# Reshaping a nanobody against a polymorphic toxin immunity protein

The target is immunity protein 50 of a polymorphic toxin system, or possibly one domain of it: MGGDWQRLLASPDCLGVLYGEDPPPPDACDLFSVHIDERGNSVTLGFDTRRLPVNLPAEWERKGLNAFEFHLVFTEVTGLRVTGWGAAEAKRVRVSFREGGGFDVVLGAEESGIVFGAAAVRPAGPRAYLASDSP

The starting binder is a 120-residue nanobody: QVQLQESGGGLVQPGGSLRLSCAASGFTFDNYIMSWVRQAPGEGREWVSSINSDGSRIFYAKSVKGRFTIARDNVKNTLYLLMDSLKSDDTAVYYCAKLDLSDNDWDDSWGQGTQVTVSS

Predicted starting complex, target first:
């Protein structure tokens, strides 16, 4: 499940500086947004998690925040194909490293979701906040 | 301009010690979480340790906990990594990293690195 998700997120070039060795697993992250930007040739995936980073700014910790939002910006996107989208597809995120560099991304399944390749990925849009839903 | 300059690397035998330094300029050093990250030959970067802005919270990778000590001097704008009981697996280029988390933006800065070689 998730392909190379943990290895990607644990990289210091991604979330590793925030989470150390223990980034949230795929089932702890809710994919809530897919943004396709033709001008930037990018796909941005927005995630929420109740697993806060260990390296959270002290100001955010003092506010008692219980949720963290982050985005993964995939660039130099190729082969983008959309065959379906909904809650089921959003729960099945897989990121795989390509031989020779780059990524393959599947949201849902290859025949019933969103698929694309990308040359690079970066994190963006960090935000800690207080989610109102009772656990 | 953010500038991070690492120093203190070198060649050391297993079991030996080194002290790395990172001189920081071009930003208000004591506002930021600082980290050490390393990269062994042919491998991806690996997080080593982090320290928050006032030094009150410190975290280590499992592989270095108990052997390495991170510290900062906010008067001299310098980050340190004291490495004891060095092993061959610690051979890597060590980078000083500034973690910049602002609302809606993610911007990390890295130094050029200092080489640590642990060889028998």
């Amino acid at each position: 499940m998730g392909g190379d998700w943990q290895r990607l997120l644990a990289s210091p070039d991604c979330l590793g500086v925030l989470y150390g060795e223990d980034p949230p697993p795929p089932d702890a992250c809710d994919l809530f947004s897919v943004h396709i930007d033709e001008r930037g040739n990018s796909v941005t995936l927005g995630f929420d998690t109740r697993r806060l980073p260990v390296n959270l700014p002290a100001e955010w910790e003092r506010k008692g925040l219980n949720a963290f939002e982050f985005h993964l910006v995939f660039t130099e996107v190729t082969g983008l194909r959309v065959t379906g989208w909904g809650a089921a597809e959003a729960k099945r995120v897989r990121v795989s490293f390509r031989e020779g560099g780059g990524f393959d991304v599947v949201l849902g399944a290859e025949e019933s979701g969103i698929v694309f390749g990308a040359a690079a990925v970066r994190p963006a849009g960090p935000r800690a906040y207080l989610a109102s839903d009772s656990p | 301009q953010v500038q991070l300059q690492e120093s203190g690397g070198g060649l050391v035998q297993p079991g030996g010690s080194l002290r790395l330094s990172c001189a920081a300029s071009g930003f208000t050093f004591d506002n930021y979480i600082m980290s050490w990250v390393r990269q062994a030959p042919g491998e991806g970067r690996e997080w080593v340790s982090s320290i928050n802005s006032d030094g009150s919270r410190i975290f280590y990778a499992k592989s270095v906990k108990g052997r390495f000590t991170i510290a900062r001097d906010n008067v001299k704008n310098t980050l340190y990594l004291l490495m004891d009981s060095l092993k061959s697996d610690d051979t890597a280029v060590y980078y000083c990293a500034k973690l910049d988390l602002s609302d809606n933006d993610w911007d990390d800065s890295w130094g050029q690195g200092t080489q640590v070689t642990v060889s028998s």

The site brings together three stretches of the target: P12 to E21, which includes a short helix bearing L15, V17 and L18; a loop at V54 to P57 that leads into a helix bearing W60 and E61; and the segment around P126. The nanobody's framework meets the first stretch and CDR1 and CDR2 meet the second, while CDR3 lays L99, L101 and W106 across the hydrophobic surface around target L18.

Numbering is sequential along each chain and follows no antibody scheme. All structures and all effects on binding described here are computed, not measured.

## 1. D105Y

Binder D105, in CDR3, only grazes target P126. With tyrosine there, the modelled interaction is about the same, and the starting design remains the running best. The ring also just grazes P126, so its extra surface seems to go unused. Neighbouring binder N104 gains a backbone hydrogen bond to that proline, without evident benefit.

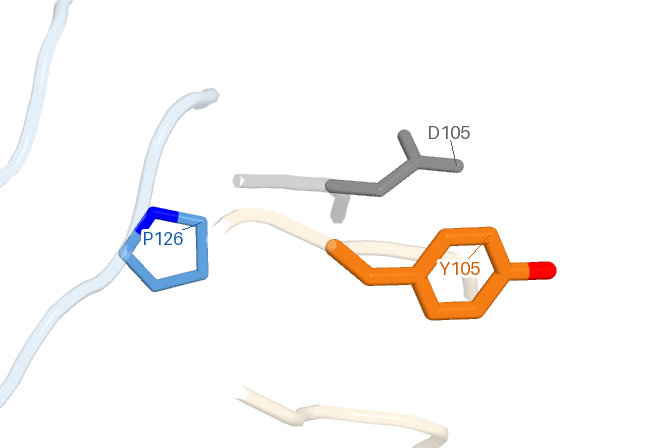
D105Y beside target P126, with the old side chain in gray, the new one in orange and target residues in blue. The close-ups each come from a single predicted structure, whose polar contacts are dashed; some don't hold up in repeat predictions, and the text doesn't count them.

## 2. S50G and S102D

In CDR2, S50 hydrogen-bonds to target N55, while S102 in CDR3 has no steady partner. This design is expected to be a weaker binder. Glycine hardly reaches N55, although binder F59 now packs against it. Losing the hydroxyl at position 50 is a plausible cause, but the new charge at 102 could contribute.

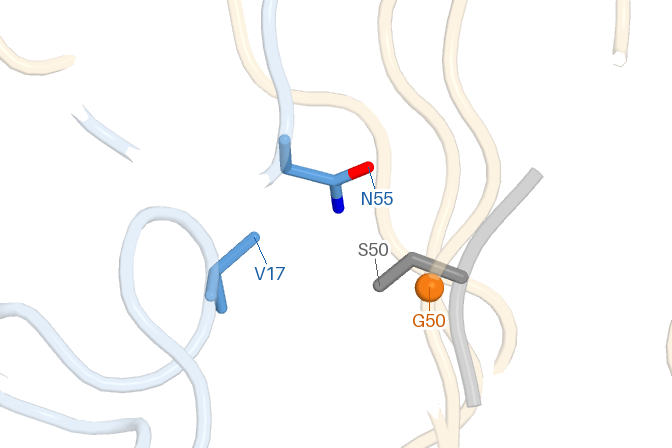
S50G with target V17 and N55.

## 3. S50L and W106I

Leucine replaces the serine bonded to target N55, and isoleucine replaces a tryptophan that spans target L15, L18, F68, P123, A124 and P126. The modelled interaction gets weaker. No reliable pose emerges, so the new contacts are unknown. Isoleucine probably cannot cover so broad a patch, and leucine cannot hydrogen-bond through its side chain; either could matter.

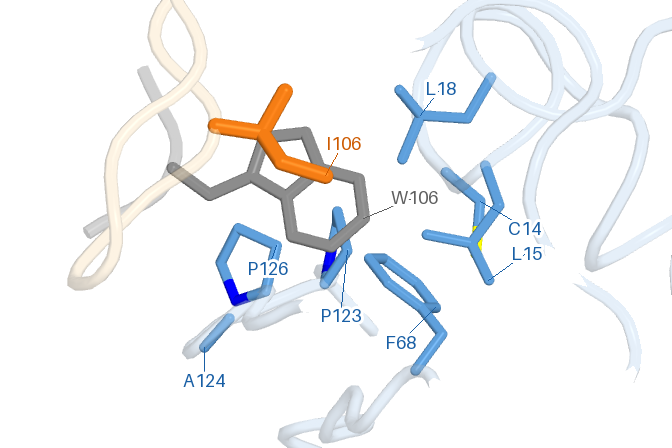
W106I among target C14, L15, L18, F68, P123, A124 and P126.

## 4. S50Y and D105Y

Tyrosines replace both S50, the partner of target N55, and D105, at the edge of target P126. A much weaker binder is expected, and its placement on the target is uncertain. Since D105Y alone makes little difference, suspicion falls on S50Y. An aromatic ring is probably too large for the space that serine occupies.

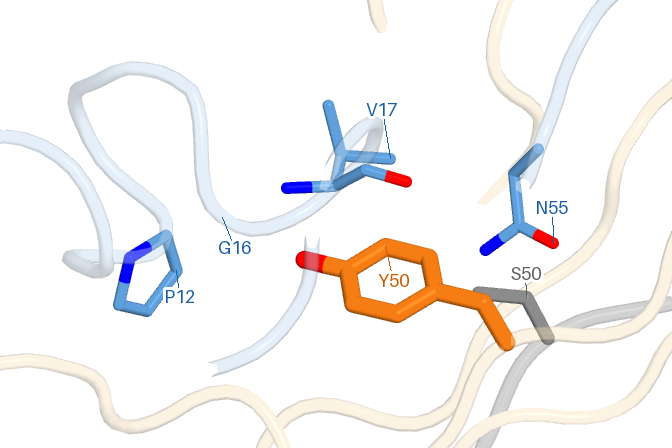
S50Y with target P12, G16, V17 and N55.

## 5. F59A and D103K

F59 in CDR2 rests against target V54, and D103 in CDR3 makes no lasting contact. Predicted binding is essentially unchanged, and neither replacement is kept. Neither new side chain engages the target, while binder W47 picks up target G16. The phenylalanine's contact appears dispensable, at least in this combination.

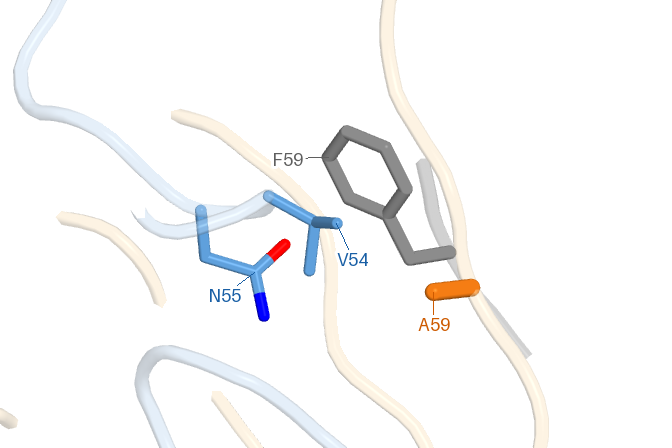
F59A near target V54 and N55.

## 6. R57Y and L99F

R57 in CDR2 forms a salt bridge with target E61, and L99 in CDR3 sits against target V17 and L18. With both replaced, the modelled interaction gets much weaker. There is no dependable pose to inspect. Tyrosine gives up the positive charge and phenylalanine may crowd the short helix, but their effects cannot be separated.

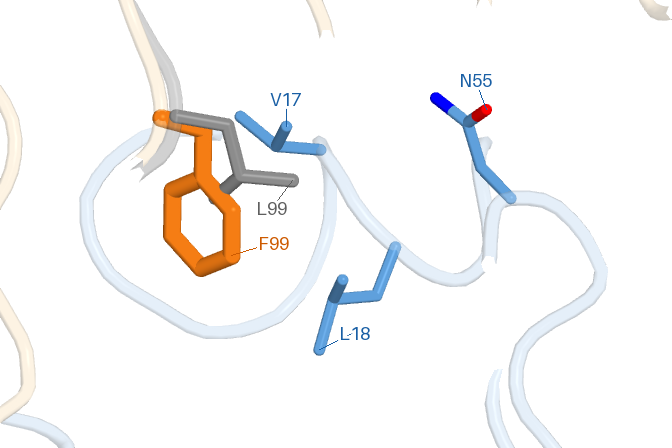
L99F with target V17, L18 and N55.

## 7. R57Y and L101F

The same replacement of the arginine paired with target E61 now accompanies a change at L101, which contacts target L18, P57, W60 and P126. This design too is expected to bind much more weakly, and it cannot be placed with confidence. The shared R57Y could account for both losses, though each leucine site may also fit an aromatic ring poorly.

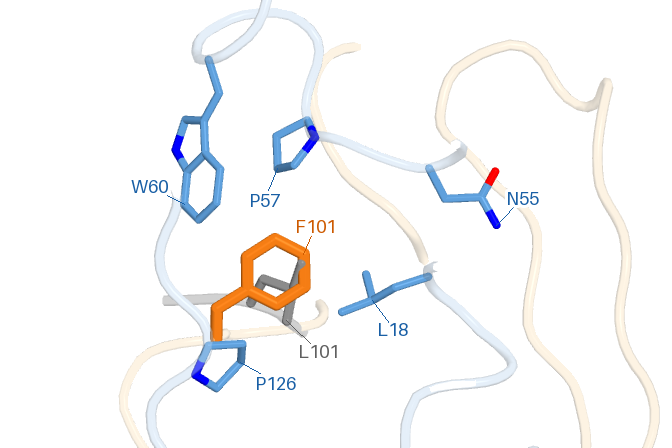
L101F among target L18, N55, P57, W60 and P126.

## 8. D103L and D105Y

Two CDR3 aspartates change: D103, with no steady contact, and D105, which brushes target P126. The modelled interaction holds level, so the starting design stays. L103 finds no partner, Y105 lightly touches target C14, and binder W106 loses its contact with target A124. These positions seem too peripheral for added hydrophobic surface to help.

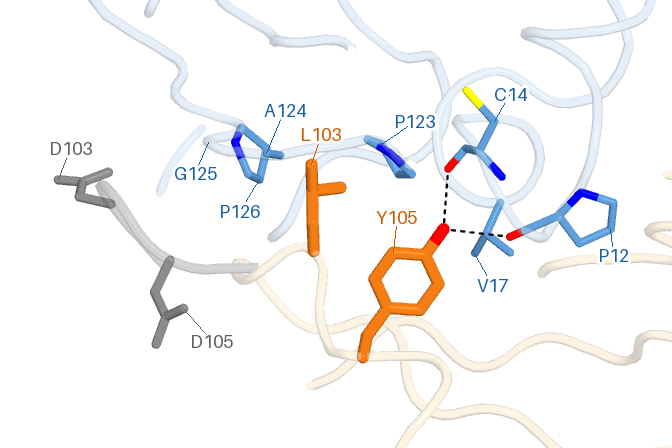
D103L and D105Y, with the old binder laid onto the new pose, near target P12, C14, V17 and P123 to P126.

## 9. D105K and D108Q

In CDR3, D105 and D108 lie just within reach of target P126 and P12, respectively. The design is expected to be a stronger binder and becomes the running best, carrying both replacements forward.

Q108 hydrogen-bonds to the backbone of target P12, while K105 still only skims P126. Binder W47, F59 and K62 add packing against target G16, N55 and E21, respectively. Glutamine is longer than aspartate and can donate a hydrogen bond, which may explain the gain. Shedding negative charge may also suit a site containing target D13 and E21. Neither replacement can take the credit alone.

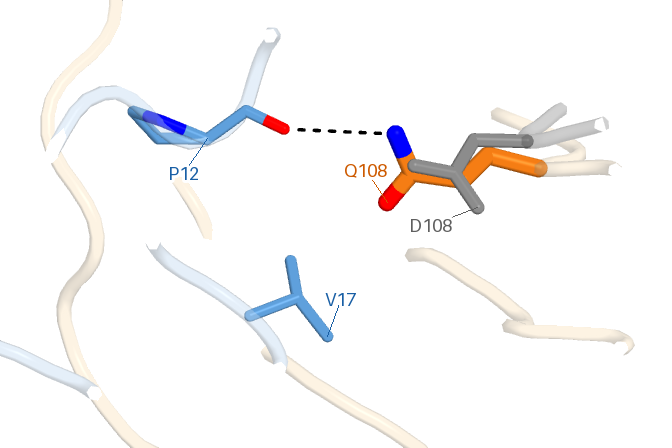
D108Q beside target P12 and V17.

## 10. S50T and S102L

S50 bonds to target N55, and S102 now brushes target W60 and P126. Predicted binding stays about level, and the pair is not kept. T50 packs against target N55 and hydrogen-bonds to the backbone of target V17, while L102 grazes target E59. Packing elsewhere shows both gains and losses. Threonine is probably tolerated because, like serine, it is small and carries a hydroxyl.

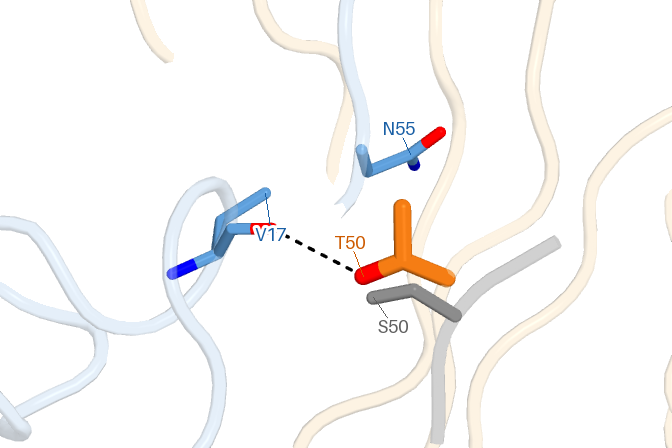
S50T with target V17 and N55.

## 11. S53A and D103E

S53 in CDR2 lightly touches target A58, and D103 now skirts target W60 and P126 to A128. The modelled interaction is much the same, leaving the running best in place. A53 has no steady contact, E103 packs against target R127, and binder R57 gains a hydrogen bond to the backbone of target V54. These adjustments at the rim apparently add little overall.

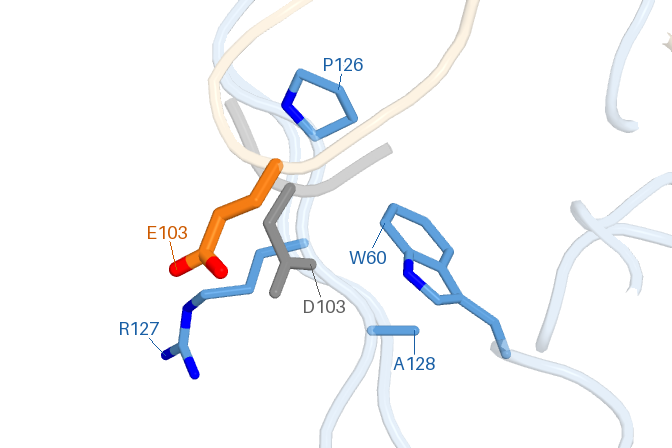
D103E near target W60, P126, R127 and A128.

## 12. N104D

In the running best, the backbone of binder N104 hydrogen-bonds to that of target P126. The aspartate design is expected to bind about equally well and is not carried forward. D104 loses steady contact, while binder W110 settles against target P12. The backbone bond seems either minor or easily compensated.

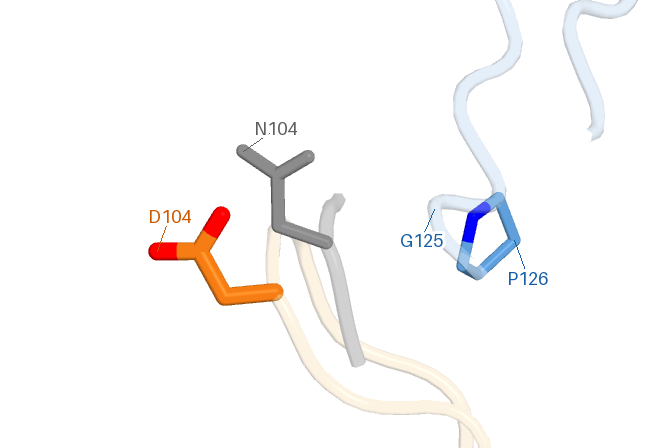
N104D beside target G125 and P126.

## 13. Y32D and S56T

Neither Y32 in CDR1 nor S56 in CDR2 has a steady contact with the target. The modelled interaction gets much stronger, and both replacements enter the running best.

The new residues make no steady contact either. Binder W110 gains packing on target P12, but binder I33, K62 and N104 lose interactions with target L56, E21 and P126, respectively. The contacts do not explain so large a gain. An effect on loop shape is possible, from either replacement or both.

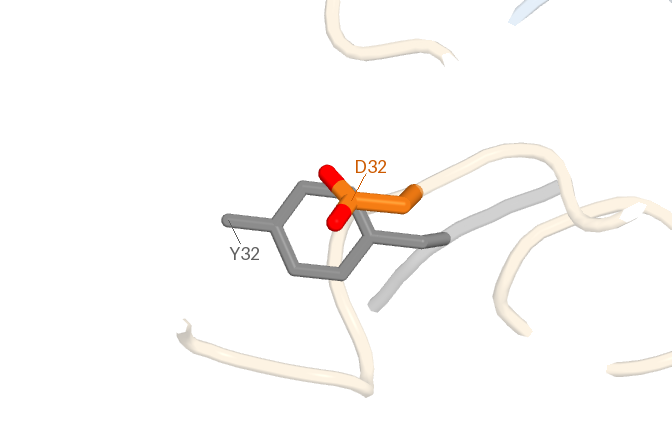
Y32D, with no target residue close enough to be drawn.

## 14. F29S

F29, also in CDR1, has no lasting partner on the target. With serine here, a stronger binder is expected, and this design becomes the running best.

S29 makes no steady contact itself, but neighbouring D30 now forms backbone hydrogen bonds with target A58 and E59 and packs against E59. Meanwhile, binder Q108 loses its bond to target P12. Removing the bulky ring probably lets CDR1 rearrange against the target helix.

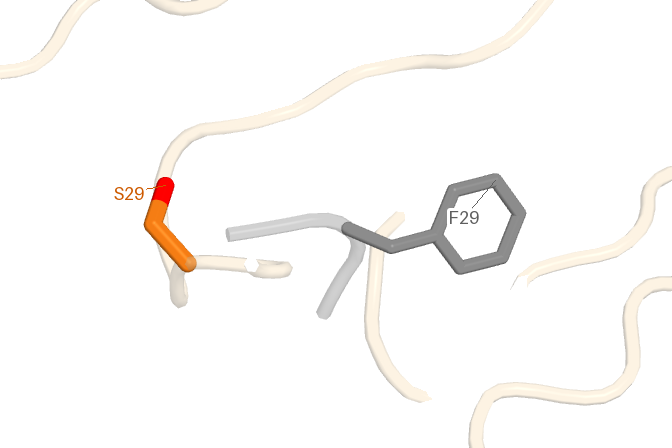
F29S, with the old binder laid onto the new pose and no target residue close enough to be drawn.

## 15. N31Y

N31 in CDR1 hydrogen-bonds to target E59 and W60 and also packs against E59. Tyrosine leaves predicted binding about where it is and is not kept. The ring lies against both residues without those bonds, so packing may compensate for polar contact. Binder T56 gains a hydrogen bond to target E61, while binder D30 comes close to the like charge of target E59.

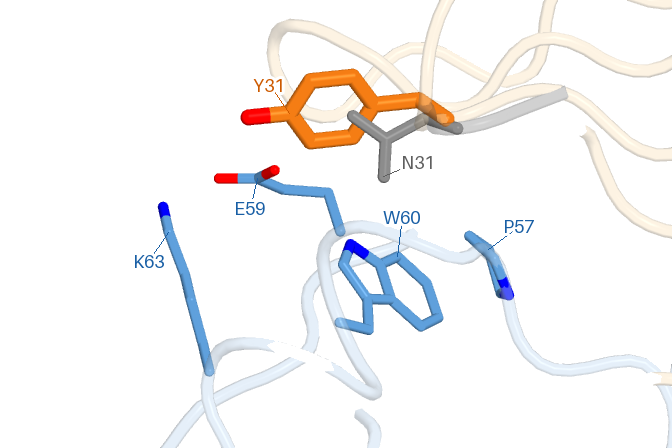
N31Y with target P57, E59, W60 and K63.

## 16. W106F and Q108I

W106 now covers target L15, L18, P123 and P126, while Q108 only brushes target P12 and V17. The modelled interaction gets weaker, and the running best stands. F106 keeps the same partners and adds target A124, and I108 remains marginal. Binder L101 gains target P57, but binder D30 loses its hold on target A58 and E59. The smaller ring may fill the patch less well or shift how the nanobody sits.

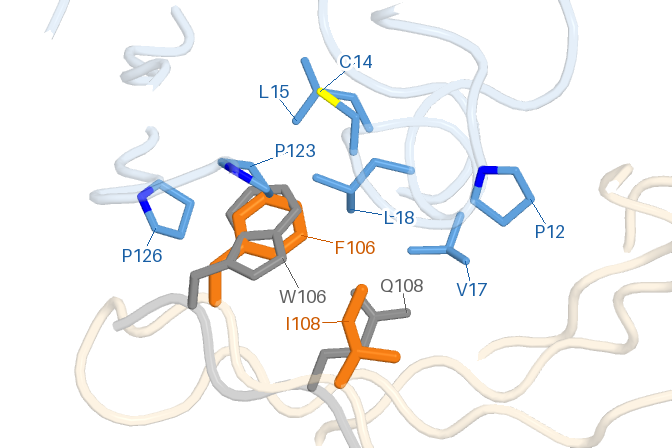
W106F and Q108I among target P12, C14, L15, V17, L18, P123 and P126.

## 17. Q108I

This design replaces only Q108, at the fringe of target P12 and V17. It is expected to be a comparable binder and is not adopted. Binder I108 and W106 now pack against target V17, which binder W47 releases, and binder R57 loses its bond to the backbone of target V54. Because Q108I alone is roughly neutral, W106F is the likely source of the previous design's loss.

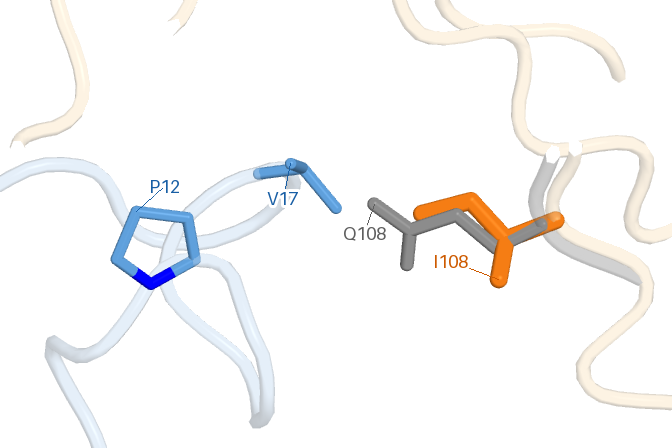
Q108I beside target P12 and V17.

## The final design and what the target wants

The overall best is design 14, which carries F29S, Y32D, S56T, D105K and D108Q: QVQLQESGGGLVQPGGSLRLSCAASGFTSDNDIMSWVRQAPGEGREWVSSINSDGTRIFYAKSVKGRFTIARDNVKNTLYLLMDSLKSDDTAVYYCAKLDLSDNKWDQSWGQGTQVTVSS

It is expected to be a much stronger binder than the starting nanobody, and its interface is predicted with confidence.

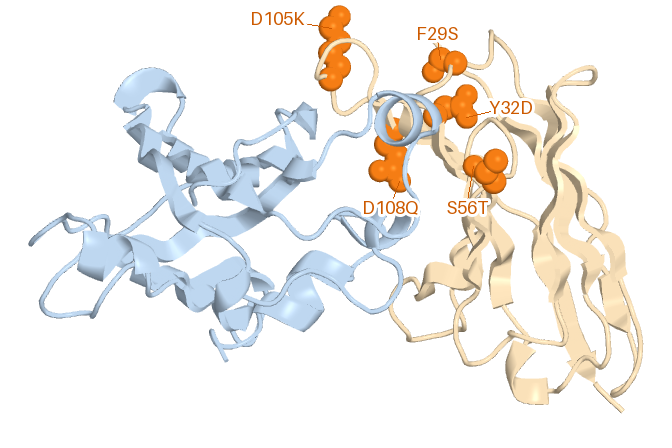
The final complex, with the target in pale blue, the binder in pale orange and side chains that differ from the start as orange spheres.

The predictions favor a hydrophobic CDR3 core, with tryptophan at 106 over target L15, L18, P123 and P126, and leucines at 99 and 101 around target L18. In CDR2 they favor a small hydroxyl side chain at 50 beside target N55, and arginine at 57 opposite target E61. Framework V37, R45 and W110 surround target P12, with R45 also pairing with target D13, and binder W47 lies along target V17, G20 and E21.

The predicted gains come from outside this core. They favor lysine and glutamine together in place of the aspartates at 105 and 108, the pair D32 and T56, and a serine at 29 that appears to let the CDR1 backbone meet target A58 and E59. Binder positions 103 and 104 tolerate the replacements tried, without benefit.

The predictions argue against shrinking W106, putting glycine or a bulky residue at 50, or combining the loss of R57 with phenylalanine at 99 or 101. These warnings come from paired replacements, and the individual cases are clearest for S50Y and W106F.